Biochemist: The site on this STAS/SEC14 domain-containing protein from Tamlana is helical, with greasy side chains lying among charged ones. How does an antibody Fv cover the first kind while satisfying the second?

The target is: MNIHTQNRPEWKYHLNTEYIYIDFSGLNSDKDILNQIEMAVAMGLERPDKSVRALVHFKGARTNPGTTRQMAILGKMVQPKIKKSVLVGSSDFLSLLVKVYTSQTGSKIKFFTDMSVALEYLTSN

The starting Fv, numbered sequentially along each chain, is: VH: QVQLVQSGAEVKKPGASVKVSCKASGYNFTVFLVHWVRQAPGQGLEWVGWILPFTGTTFYAQKFRGRVTMTRDTSISTAYMELSRLRSDDTAVYYCARLRTWFFSRLTPDAPWGRGTLVTVSS VL: QAVLTQPPSVSGAPGQRVTISCTGSSSKIGDDNDIHWYQQLPGTAPKLLIYENNKRASGVPDRFSGSKSGTSASLAITGLQAEDEADYYCQSFEYSLNIVVFGGGTQLTVL

Structural biologist: At the start, heavy-chain loops cover the target's Ile73, Leu74 and Met77, while the light chain meets its Asp30, Lys31, Leu34 and Gln70. Every structure and binding verdict here is computed, not measured.

Biochemist: Rank heavy-chain Leu52 to Val plus Phe103 to Leu against the start: which binds more strongly?

Structural biologist: The variant is predicted to be far stronger. Position 52 shifts from the target's Met77 to Ile73. Leu103 trades Ile73 for Met77, keeps Leu74, and makes a backbone hydrogen bond to target Glu38, while heavy-chain Ser105 loses its own. Heavy-chain Trp50 also reaches Ile73, and light-chain Ser96 and Asn98 engage target Gly66. Smaller side chains may let the loops settle better, though I can't credit either alone. Both enter the running best.

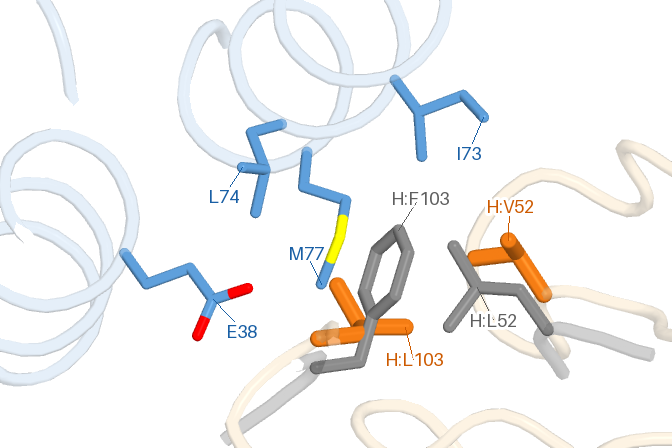
Heavy-chain Leu52 to Val and Phe103 to Leu, with old side chains gray, new ones orange, and target Glu38, Ile73, Leu74 and Met77 blue. Only one of the repeated predictions is pictured each time, with dashes for its possible hydrogen bonds; the text counts only contacts that most of the models share.

Biochemist: Is light-chain Asp34 to Ser with Asn98 to Phe expected to enhance or reduce affinity?

Structural biologist: It's expected to reduce it sharply. Asp34 forms a salt bridge with target Lys31, and Asn98 hydrogen-bonds to target Arg69 and the Gly66 backbone. Serine lacks the charge and phenylalanine the amide, which may explain the loss. The variant can't be placed reliably on the target, so its contacts are unknown. Neither substitution stays.

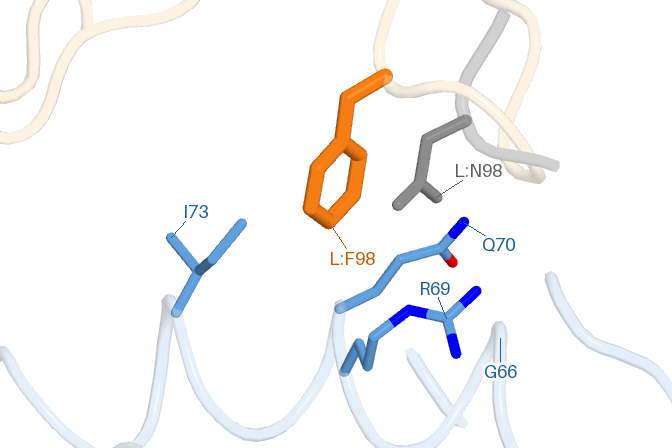
Light-chain Asn98 to Phe, with target Gly66, Arg69, Gln70 and Ile73.

Biochemist: True or false: heavy-chain Thr57 to Asp changes binding very little.

Structural biologist: False; predicted binding improves. Aspartate keeps threonine's contact with target Ile73 and adds a salt bridge to Lys76. Light-chain Asn98 also rearranges, hydrogen-bonding to target Gln70 instead of Arg69. Pairing a charge at the rim of the hydrophobic patch probably supplies the gain, and Asp57 is carried forward.

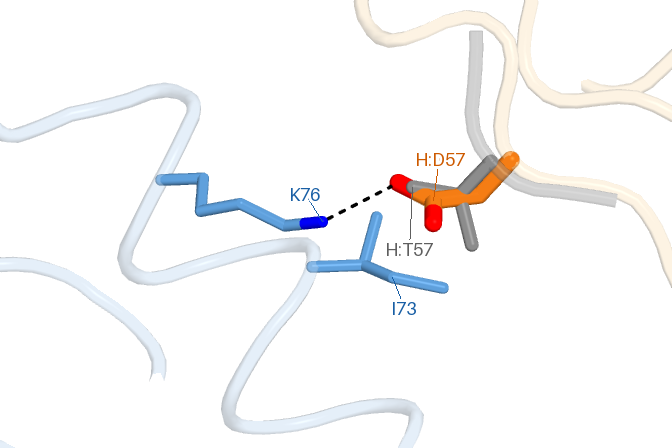
Heavy-chain Thr57 to Asp, with target Ile73 and Lys76.

Biochemist: Should I expect light-chain Ser96 to Thr to leave binding intact, or change it?

Structural biologist: Leave it intact, by the prediction. Serine only grazes the target's Asp30, Asn64 and Gly66. Threonine hydrogen-bonds to Asp30, but light-chain Asp32 loses contact with target Ser29, perhaps offsetting that. Ser96 stays.

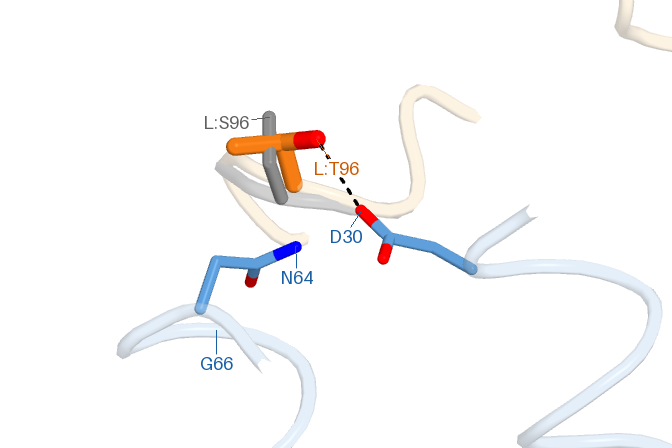
Light-chain Ser96 to Thr, with target Asp30, Asn64 and Gly66.

Biochemist: Where does heavy-chain Trp102 to Tyr stand relative to the running best?

Structural biologist: Behind it in predicted binding. Tryptophan spans the target's Leu34, Gln70, Ile73 and Leu74. Tyrosine gains a hydrogen bond to Gln70 but lets go of Ile73, suggesting that the broad indole surface is worth more than the added polar contact. Trp102 remains.

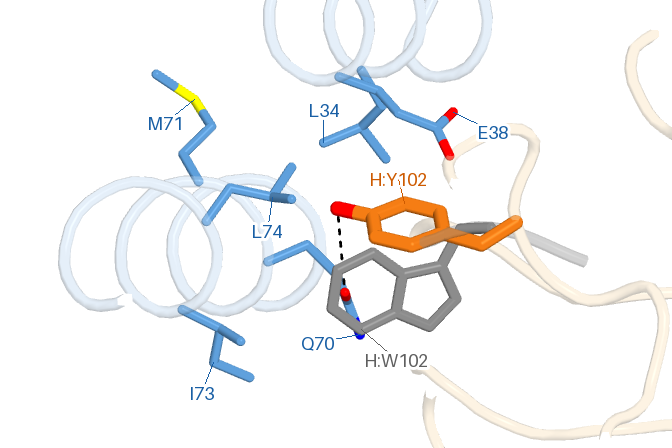
Heavy-chain Trp102 to Tyr, with target residues including Leu34, Gln70, Ile73 and Leu74.

Biochemist: Would swapping in heavy-chain Val31 to Leu improve our hit?

Structural biologist: Yes, it's a predicted improvement. Valine just brushes target Met77; the longer leucine brushes Leu45 too, while heavy-chain Leu103 comes off target Leu74. Such faint contacts don't really explain the gain. Leu31 joins the running best.

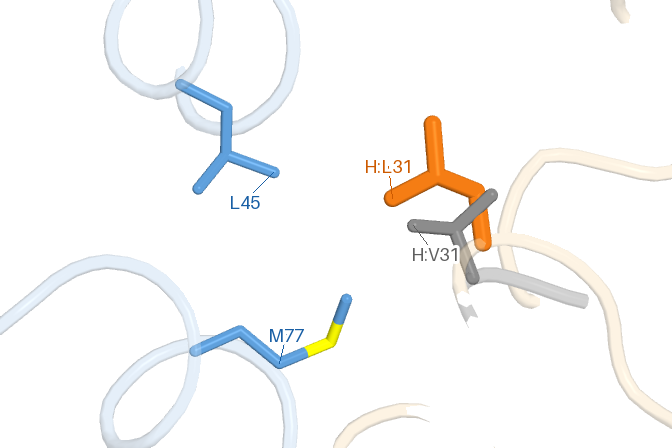
Heavy-chain Val31 to Leu, with target Leu45 and Met77.

Biochemist: Which binds more strongly, light-chain Phe93 to Tyr or the running best?

Structural biologist: Neither; they look equivalent as modelled. Phenylalanine hardly reaches target Gln70, whereas tyrosine hydrogen-bonds to it, and light-chain Asp32 gains a bond to target Ser29. These bonds may only repay the cost of displacing water. Phe93 is retained.

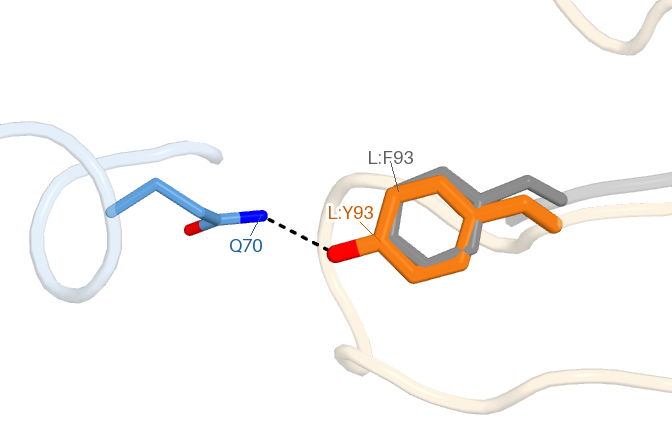
Light-chain Phe93 to Tyr, with target Gln70.

Biochemist: Is light-chain Asn98 to Glu likely to raise or lower affinity?

Structural biologist: It's expected to do neither. Asparagine hydrogen-bonds to the target's Gln70 and Gly66 backbone. Glutamate rests against both and forms a salt bridge with target Arg69 instead, apparently an even trade. The running best keeps Asn98.

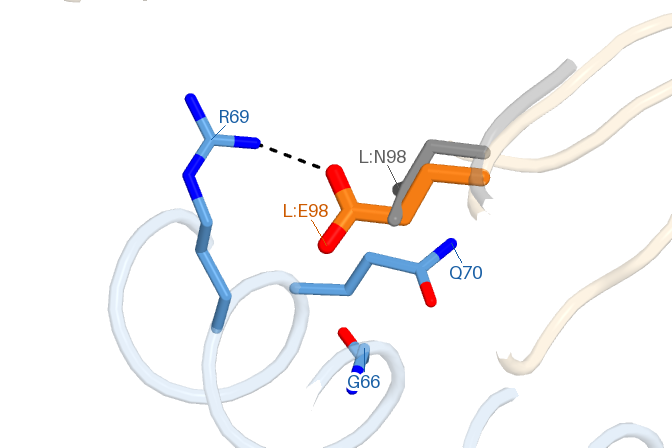
Light-chain Asn98 to Glu, with target Gly66, Arg69 and Gln70.

Biochemist: True or false: heavy-chain Thr108 to Val makes little difference to binding.

Structural biologist: True, as predicted. Neither side chain holds a lasting contact with the target, so exchanging a hydroxyl for a methyl plausibly matters little, despite some contact shifts elsewhere. The substitution isn't kept.

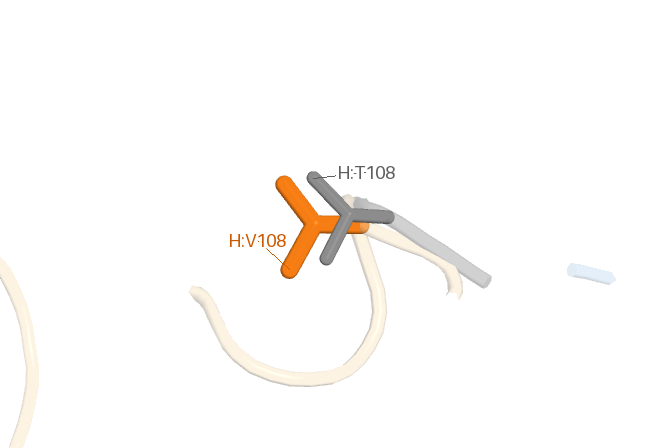
Heavy-chain Thr108 to Val, with no target residue near enough to draw.

Biochemist: Would heavy-chain Phe54 to Tyr together with Trp102 to Phe preserve binding, or change it?

Structural biologist: Change it for the worse, the prediction says. Either ring at 54 lies against target Met77. Phe102 keeps the target's Gln70 and Ile73 but loses Leu74, although heavy-chain Leu103 picks that up and Thr55 reaches target Lys76. I suspect the smaller ring at 102, as with tyrosine, but this design doesn't separate the substitutions. Both are dropped.

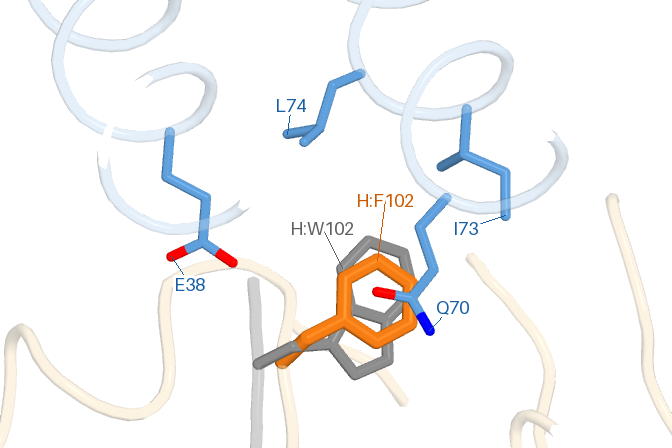
Heavy-chain Trp102 to Phe, with target Glu38, Gln70, Ile73 and Leu74.

Biochemist: Where does heavy-chain Phe54 to Asn stand?

Structural biologist: Level with the running best in computed binding. Asparagine still touches target Met77, while heavy-chain Leu103 and Phe104 gain contacts with target Leu74 and Val41, respectively. The ring seems dispensable here, though Phe54 stays.

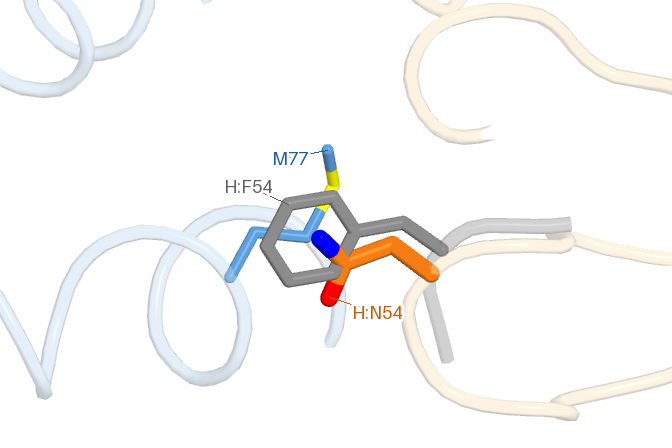
Heavy-chain Phe54 to Asn, with target Met77.

Biochemist: Would switching to the design with heavy-chain Phe54 to Met improve binding?

Structural biologist: No, it's predicted to be a lateral move. Flexible, nonpolar methionine leans on target Met77 as phenylalanine does, so this contact appears undemanding about shape. The running best is unchanged.

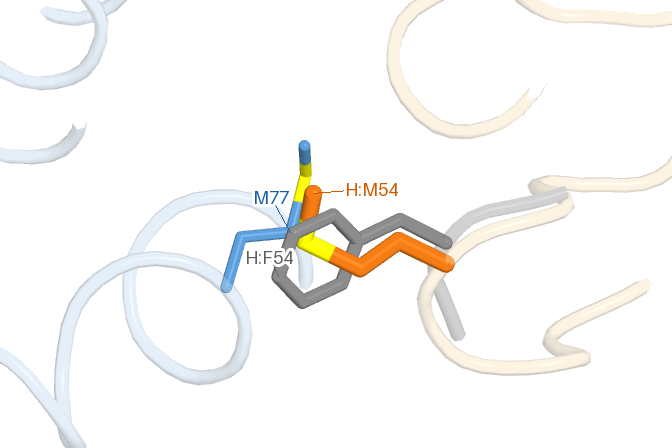
Heavy-chain Phe54 to Met, with target Met77.

Biochemist: Rank light-chain Asp32 to Ser against the running best: which is stronger?

Structural biologist: Neither; predicted binding is about the same. Aspartate skims target Lys31, and serine skims both Ser29 and Lys31. With no steady salt bridge to lose, the charge probably contributes little. Asp32 remains.

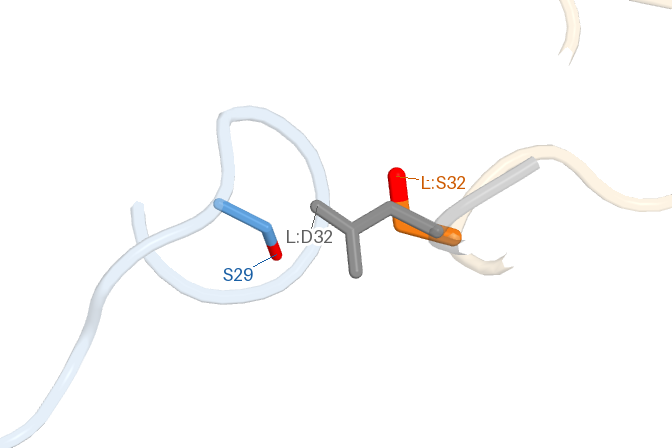
Light-chain Asp32 to Ser, with target Ser29.

Biochemist: Should light-chain Tyr95 to Glu with Asn98 to Trp enhance or reduce affinity?

Structural biologist: A large reduction is expected. Tyrosine covers the target's Asp30, Lys31 and Leu34; glutamate holds only Lys31, hydrogen-bonding to its backbone. Tryptophan lies across target Arg69, Gln70 and Ile73 without asparagine's hydrogen bonds, and heavy-chain Trp50 and Phe59 lose their contacts with Ile73 and Arg69, respectively. Contacts gained elsewhere don't compensate. Lost aromatic cover, crowding at 98, or both could be responsible, and neither substitution is kept.

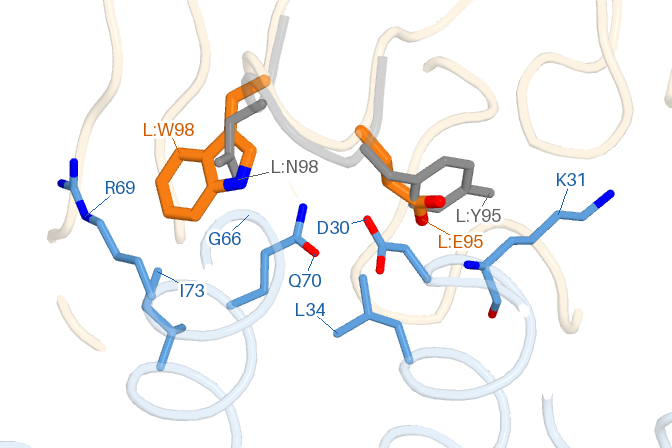
Light-chain Tyr95 to Glu and Asn98 to Trp, with target Asp30, Lys31, Leu34, Gly66, Arg69, Gln70 and Ile73.

Biochemist: Which design is best overall?

Structural biologist: The one with heavy-chain Leu31, Val52, Asp57 and Leu103, and the starting light chain. Its interface is confidently modelled, and its predicted binding is far better than the start's.

Its sequence is: VH: QVQLVQSGAEVKKPGASVKVSCKASGYNFTLFLVHWVRQAPGQGLEWVGWIVPFTGDTFYAQKFRGRVTMTRDTSISTAYMELSRLRSDDTAVYYCARLRTWLFSRLTPDAPWGRGTLVTVSS VL: QAVLTQPPSVSGAPGQRVTISCTGSSSKIGDDNDIHWYQQLPGTAPKLLIYENNKRASGVPDRFSGSKSGTSASLAITGLQAEDEADYYCQSFEYSLNIVVFGGGTQLTVL

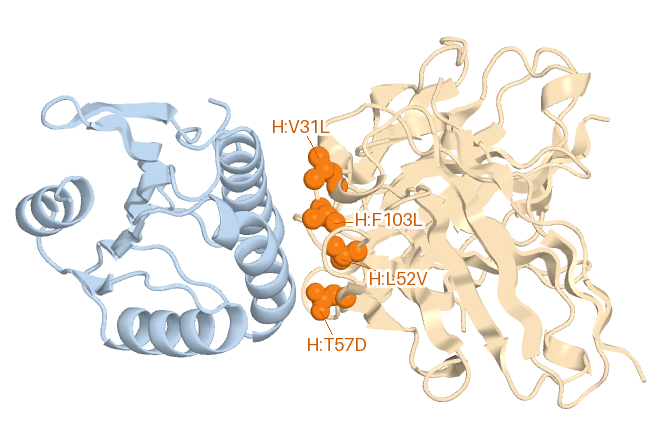
The whole final complex, with the target pale blue, the binder pale orange, and side chains that differ from the start as orange spheres.

Biochemist: So what does this target want from a binder?

Structural biologist: The predictions favor a hydrophobic centre with matched charges around it. Heavy-chain Trp102 spreads over the target's Gln70, Ile73 and Leu74, helped by the aliphatic pair Val52 and Leu103, while the backbone at 103 and 104 hydrogen-bonds to target Glu38. Leucine is preferred to valine at heavy-chain 31. Carboxylates at heavy-chain 57 and light-chain 34 meet target Lys76 and Lys31. Light-chain Tyr95 supplies aromatic cover, and light-chain 98 suits a polar asparagine or glutamate.

They argue against smaller rings at heavy-chain 102, and against a bulky aromatic at light-chain 98 combined with losing that chain's Asp34 or Tyr95. Heavy-chain 54 tolerates variety, and extra peripheral hydrogen bonds bring little predicted benefit.